# Mutating a nanobody against a YbjN domain-containing protein

The target was a YbjN domain-containing protein from Pseudomonadota.

Target sequence: MTAIDMIHSITPDQLTERLQAAGYRVNRTEQGGVVQLLSASQGIGFAVRFGNPATDAGAYLDYCFSCALRIQGELPAGLAEVWNASRRFARLSRQGEFLVLEMDAIVAAGVSPQHLQGQMELWDRLLQEFIAYLRDYSQVMAREQAAATPAPAETADSEA

Starting nanobody, numbered sequentially along the chain: QVQLQESGGGLVQAGGSLRVSCAASGRTSDILFMAWFRQAPGKEREFLAAMSSDGTTSYGDSVRGRFTISRDYAKNSVDLQLDGLRPEDTAVYYCAAATSTFEEDFAGLTLYWGQGTQVTVSS

Predicted starting complex, target first:
């Protein structure tokens, strides 16, 4: 007999327990009545915020992983646009003084615990990709500029 | 909090060399990578080189082979050796550090900038 515990909604406490079981440090915080989970993956801080409420009190149908980069000064233009044009699964946007990477997770239709674990592993990889993206930004921009500029014409026609 | 202080800029003739240094102070254990950029008048900041905390390096295409990033453990700094300098390398050179932040009300990243050091290459 195999019982699969399907998850159709999730409370902040339940998600905290699952994150902690997967090895994440989790602090719950509340600002203005809004609950967030603060966590870190391999030393990279991130947050989880909750989305649409479920019918069960305190439970949600979806939540969002986010990593916000606080901008102190100027950043090159196009960081979000280049990421979004070339990457999957997470979106990058400027939100005031922050550049924010976000990945939504939906449980409403029912998901397995293994699905949640897979999403956490994907988030870990996206965080690492984001750090590398920020570190190597000029190479990403040079590639996008080259792709937007037509290649020079080829050599003259061969003789017939 | 992390604070960055650049040094080593100056005036040099074309073909010459300079070494710019970036000393980090404060909560330096939270640093994920440090990087060098430059900004010429009227231009956007251009990435030059980066070094992750594990020693991994990367370079911008325009300076590959001419500039070398390294760590100076005696000075607790990340340095950029500028060789084969050209007048078009004239710019303010900025150090940046990306740090992980995990505080009571925020978890994420912070990008810190130094004040910059001027490098001027005469023809």

All structures and outcomes here are computed predictions, with no binding measurements behind them.

## F102N

F102, in the binder's CDR3, lay against target R25, N27, L38 and S39. Replacing it with asparagine was predicted to be strongly deleterious. The mutant could not be placed reliably on the target, perhaps because a small polar amide could not replace the ring's broad nonpolar surface.

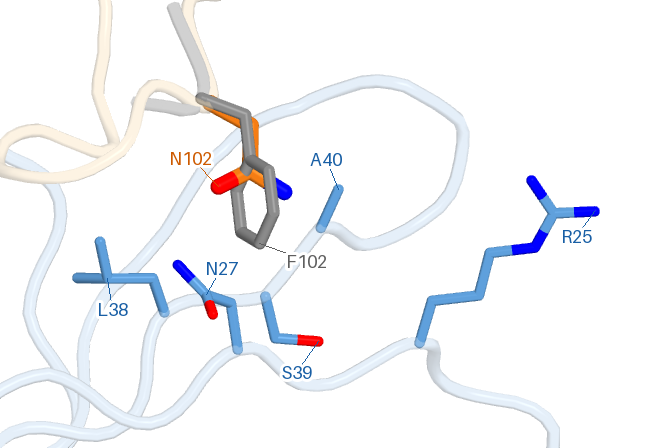
F102N near target R25, N27, L38, S39 and A40, with the old side chain in gray, the new one in orange and target residues in blue. Each close-up shows one of several predicted models, with close polar atoms joined by dashes; the description keeps to bonds found in a majority of the models.

## T56I

T56, in the binder's CDR2, had no consistent contact with the target. With isoleucine there, the modelled interaction got stronger, and T56I became the running best. I56 rested against target R135. Arginine has a hydrocarbon stretch beneath its charged tip, which probably offered isoleucine a suitable surface.

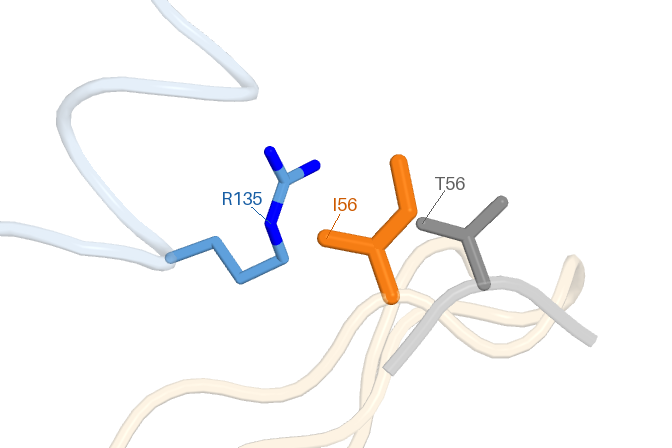
T56I beside target R135.

## L111H

The binder's CDR3 residue L111 made a backbone hydrogen bond with target R70 and touched target L75. Histidine was predicted to impair binding severely. No dependable pose emerged. Histidine has the same backbone groups as leucine, so its flat, polar ring was the likely difficulty.

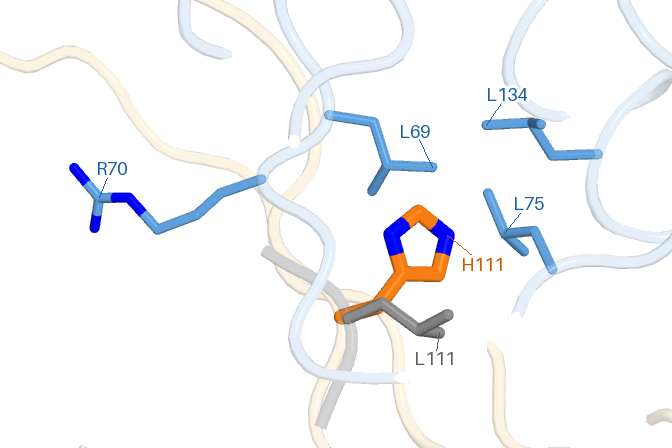
L111H, laid onto the earlier design's pose, with target L69, R70, L75 and L134.

## F102L

This mutant put leucine in place of the binder ring that covered target R25, N27, L38 and S39. The modelled interaction became much weaker. L102 only grazed target L38, S39 and A40, and binder Y112 lost contact with target Q72. Together with F102N, this suggested that the position needed the size or flatness of a ring as well as hydrophobicity.

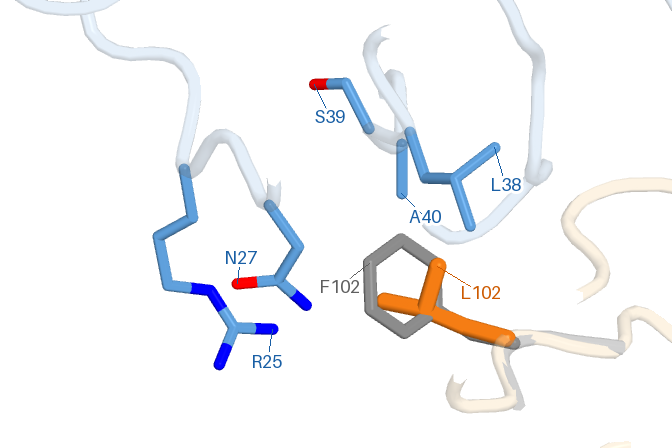
F102L with target R25, N27, L38, S39 and A40.

## A98V

A98, at the base of the binder's CDR3, did not regularly touch the target. Valine was predicted to be highly beneficial, making T56I/A98V the running best. V98 merely brushed target L69, too little to explain so large a gain. It may have steadied the loop from within.

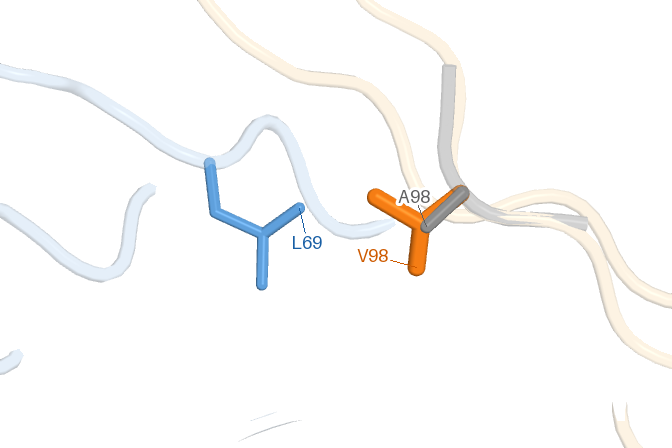
A98V near target L69.

## S100H

S100, in the binder's CDR3, hydrogen-bonded to the backbone of target G43 and G45. Histidine was predicted to be neutral, and the running best stayed unchanged. H100 leaned on target G43 without those bonds. Binder F102 gained target G45 while leaving R25 and N27, and binder L32 lost target I131. The new packing may have roughly offset the losses.

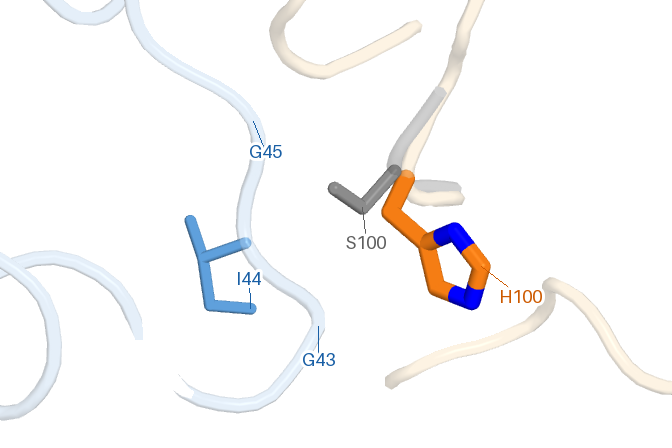
S100H with target G43, I44 and G45.

## F33Y

The binder's CDR1 residue F33 sat against target I131, L134 and R135, all in a helix. Tyrosine was predicted to impair binding. Y33 kept L134 and R135 but lost I131. Its hydroxyl gained no hydrogen bond to the target and probably fitted poorly against this largely nonpolar patch.

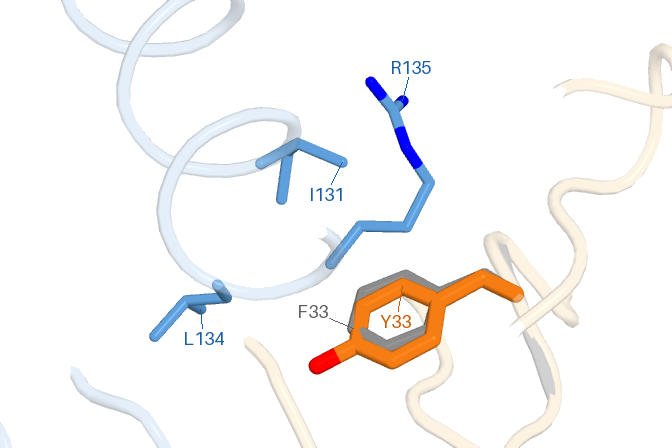
F33Y against target I131, L134 and R135.

## T110K

In the running best, binder T110 in CDR3 rested on target R70. Lysine made the modelled interaction far weaker. K110 brought a positive charge close to that arginine, the binder shifted, and its S58 lost a hydrogen bond to the backbone of target R135. Charge repulsion probably contributed.

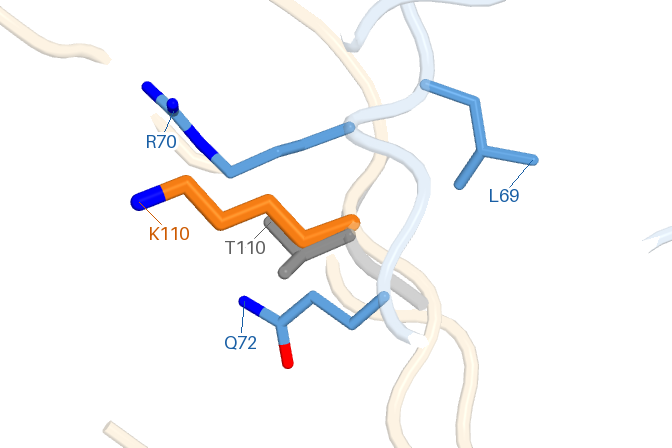
T110K with target L69, R70 and Q72.

## L109W

L109, in the binder's CDR3, nestled among target C67, L69, F130 and I131 while its backbone hydrogen-bonded to that of target A68 and R70. Tryptophan was predicted to be strongly deleterious.

W109 nevertheless kept those contacts, reached target I44 and hydrogen-bonded to the backbone of target G45. Elsewhere, binder A50 met target R135 and the backbone of binder E103 bonded to target N27. However, binder S100 lost its bond to target G43, binder F106 left target R70, and binder A107 left target G45. The bulky ring may have fitted only by displacing the surrounding loop.

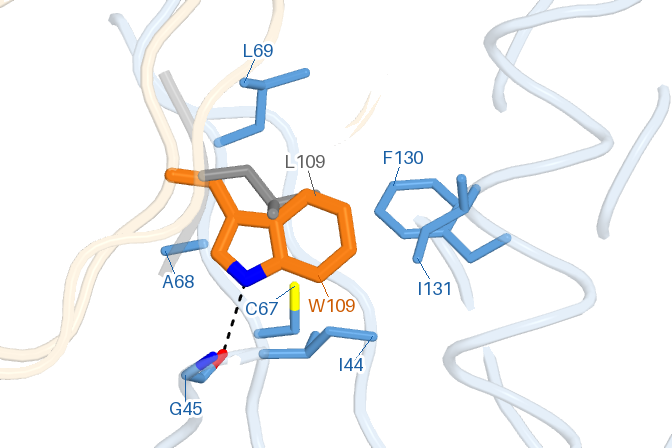
L109W among target I44, G45, C67, A68, L69, F130 and I131.

## A107I

The binder's CDR3 residue A107 faced target L38, G45 and F46. Isoleucine was predicted to improve binding, and T56I/A98V/A107I became the running best.

I107 touched the same residues, probably filling the space between them more fully. Nearby, binder L32 gained target I44, binder F102 moved from target R25 and N27 to G43 and G45, and binder S100 lost its bond to target G45.

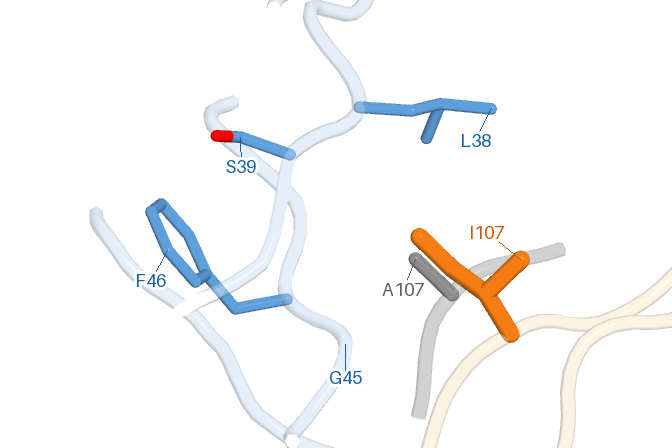
A107I with target L38, S39, G45 and F46.

## S100H in the I107 background

Binder S100 now hydrogen-bonded only to the backbone of target G43. In this setting, histidine made the modelled interaction weaker. H100 again exchanged hydrogen bonding for packing on G43, and binder L32 lost target I44. Binder F102 already touched target G45, so the gain that may have compensated earlier was no longer available.

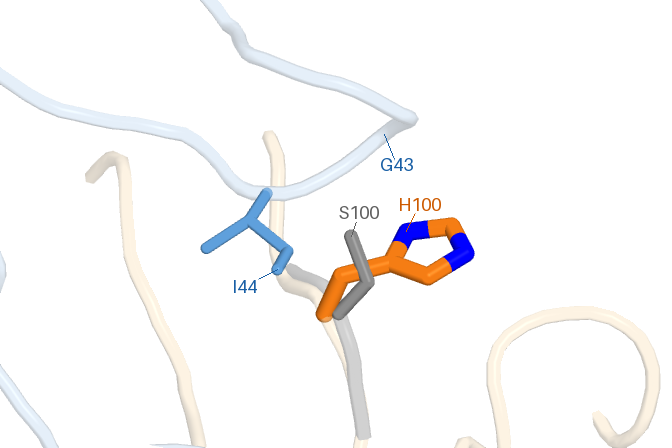
S100H with target G43 and I44.

## L111N

By this stage, binder L111 lay against target L69 and I71, with backbone hydrogen bonds to target R70 and Q72. Asparagine was predicted to impair binding greatly. The model settled on no trustworthy arrangement. Although close to leucine in size, asparagine is polar and, like histidine, probably suited these nonpolar neighbours poorly.

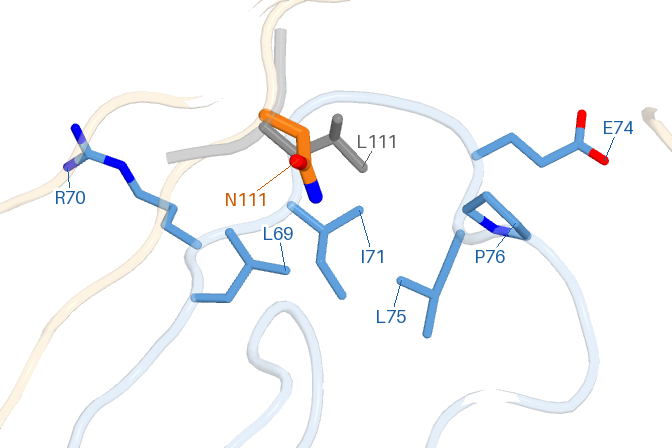
L111N, laid onto the earlier design's pose, with target L69, R70, I71, E74, L75 and P76.

## L109V

Binder L109 now occupied a pocket of target I44, C67, L69, F130 and I131. With valine, the modelled interaction weakened sharply. The backbone bonds to target A68 and R70 survived, but the side chain reached only target L69. Valine was probably too short to fill the pocket.

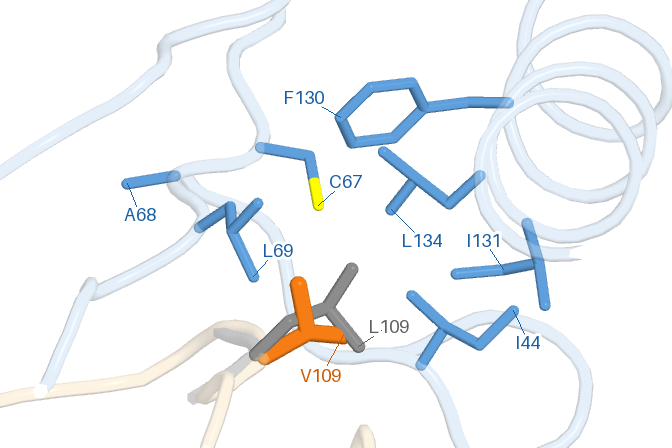
L109V with target I44, C67, A68, L69, F130, I131 and L134.

## L109Y

Tyrosine was next to replace binder L109 in the pocket between target I44, C67, L69, F130 and I131. This mutation was predicted to be highly deleterious. The mutant's placement was uncertain, leaving no contacts to interpret. A rigid ring with a polar tip may have been hard to accommodate there.

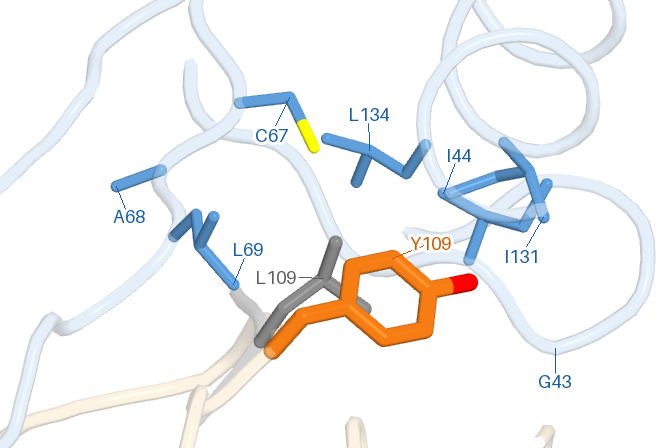
L109Y with target G43, I44, C67, A68, L69, I131 and L134.

## L111I

This mutation swapped binder L111, which touched target L69 and I71 and bonded to the backbone of R70 and Q72, for its isomer. The modelled interaction got much weaker.

I111 retained target L69 and R70 but lost I71 and Q72. Binder L32 also left target I44, while the binder's framework residues F37 and R45 left target P76 and E74, respectively. Isoleucine branches closer to the backbone than leucine, so shape appeared to matter here as well as hydrophobicity.

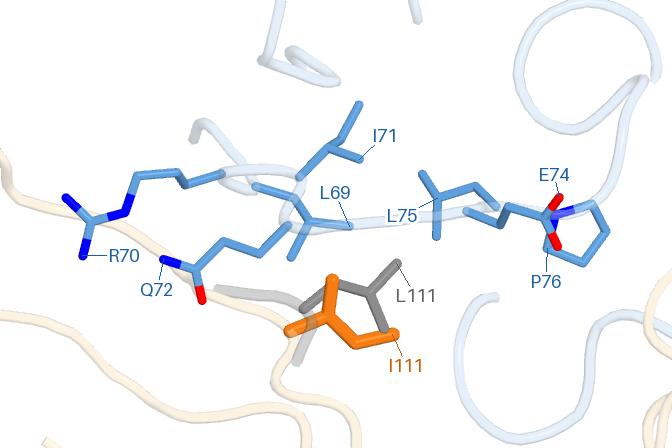
L111I with target L69, R70, I71, Q72, E74, L75 and P76.

## I107V

Binder I107 packed against target L38, G45 and F46. Shortening it to valine was predicted to be neutral, and the running best kept isoleucine. V107 reached the same residues, suggesting that either branched side chain filled the space adequately.

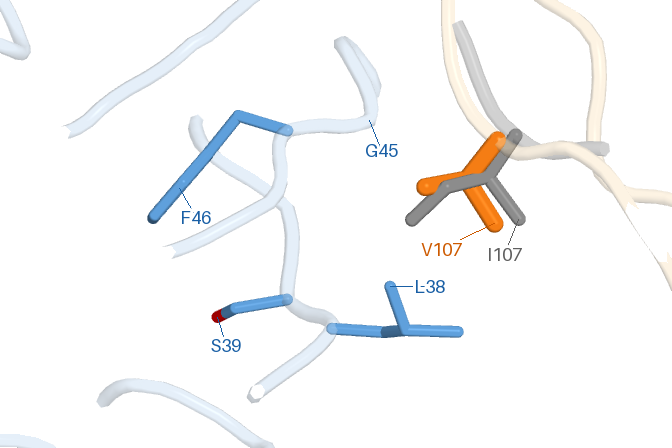
I107V with target L38, S39, G45 and F46.

## L109W in the I107 background

Tryptophan again replaced binder L109, whose target neighbours were I44, C67, L69, F130 and I131. Binding was predicted to be severely impaired, and this time no credible pose was found. With both smaller and larger replacements faring badly, the pocket appeared closely matched to leucine.

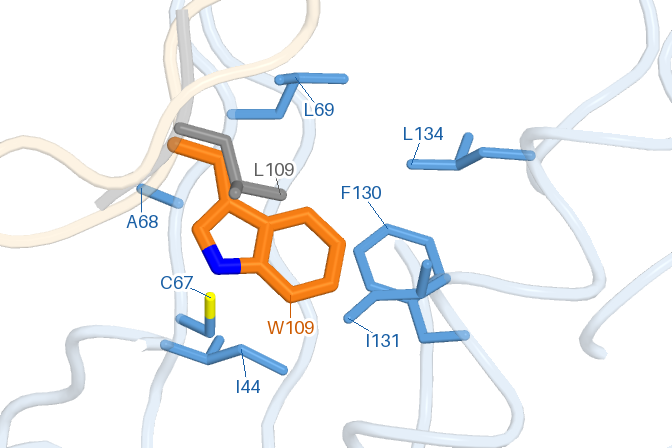
L109W with target I44, C67, A68, L69, F130, I131 and L134.

## T110V

Binder T110 now hydrogen-bonded to target R70 and touched both R70 and Q72. Valine, which has a methyl in place of the hydroxyl, was predicted to be strongly deleterious. V110 preserved the packing but lost the hydrogen bond, and binder E103 lost its salt bridge to target R70. The hydroxyl may have helped position that arginine, a role neither valine nor lysine could take over.

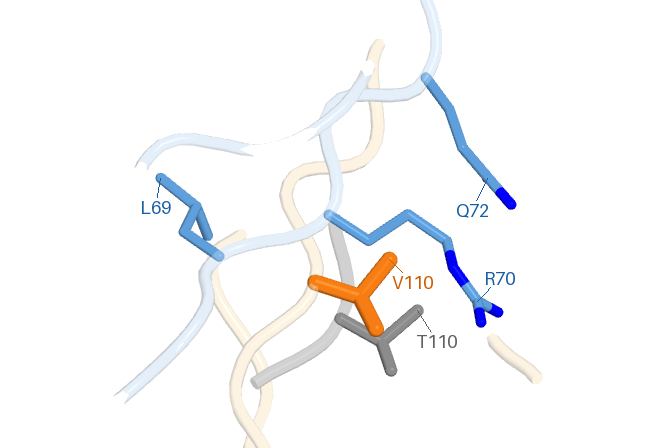
T110V with target L69, R70 and Q72.

## What the target wants from a binder

The best design overall was T56I/A98V/A107I, with a confidently modelled interface and predicted binding far better than at the start.

Final sequence: QVQLQESGGGLVQAGGSLRVSCAASGRTSDILFMAWFRQAPGKEREFLAAMSSDGITSYGDSVRGRFTISRDYAKNSVDLQLDGLRPEDTAVYYCAAVTSTFEEDFIGLTLYWGQGTQVTVSS

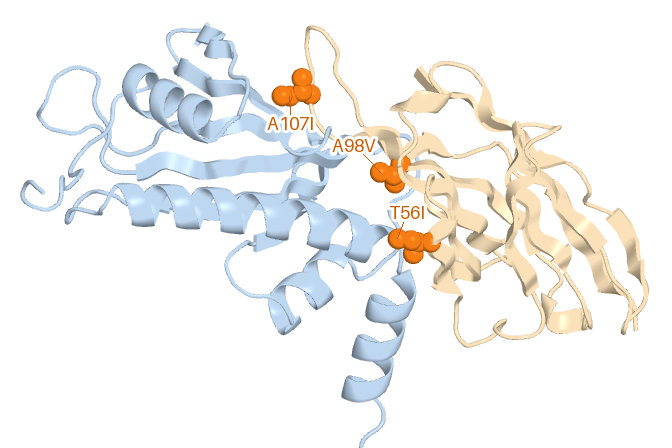
The whole final complex, with the target in pale blue, the binder in pale orange and the side chains that differ from the start as orange spheres.

The predictions favor a CDR3 that pairs its backbone with target A68, R70 and Q72, anchored by leucines at binder positions 109 and 111. The first fills the pocket of target I44, C67, L69, F130 and I131, and the second covers target L69 and I71. Between them, threonine at 110 supplies a hydroxyl to target R70, which also meets binder E103 and F106, neither of them varied.

Around this core, the predictions favor phenylalanine at binder position 33 against the target helix, phenylalanine at 102 and serine at 100 near target G43, and isoleucine or valine at 107 against target L38, G45 and F46. They also favor valine at 98 and isoleucine at 56, although neither kept a steady target contact in the final model. Each predicted gain came from placing a branched nonpolar side chain where a smaller or more polar one had been.

The predictions argue against resizing or reshaping either anchor leucine, making 111 polar, removing the ring at 102, adding a hydroxyl at 33 or putting histidine at 100 alongside I107. Beside target R70, they disfavor both adding a positive charge and removing the threonine hydroxyl.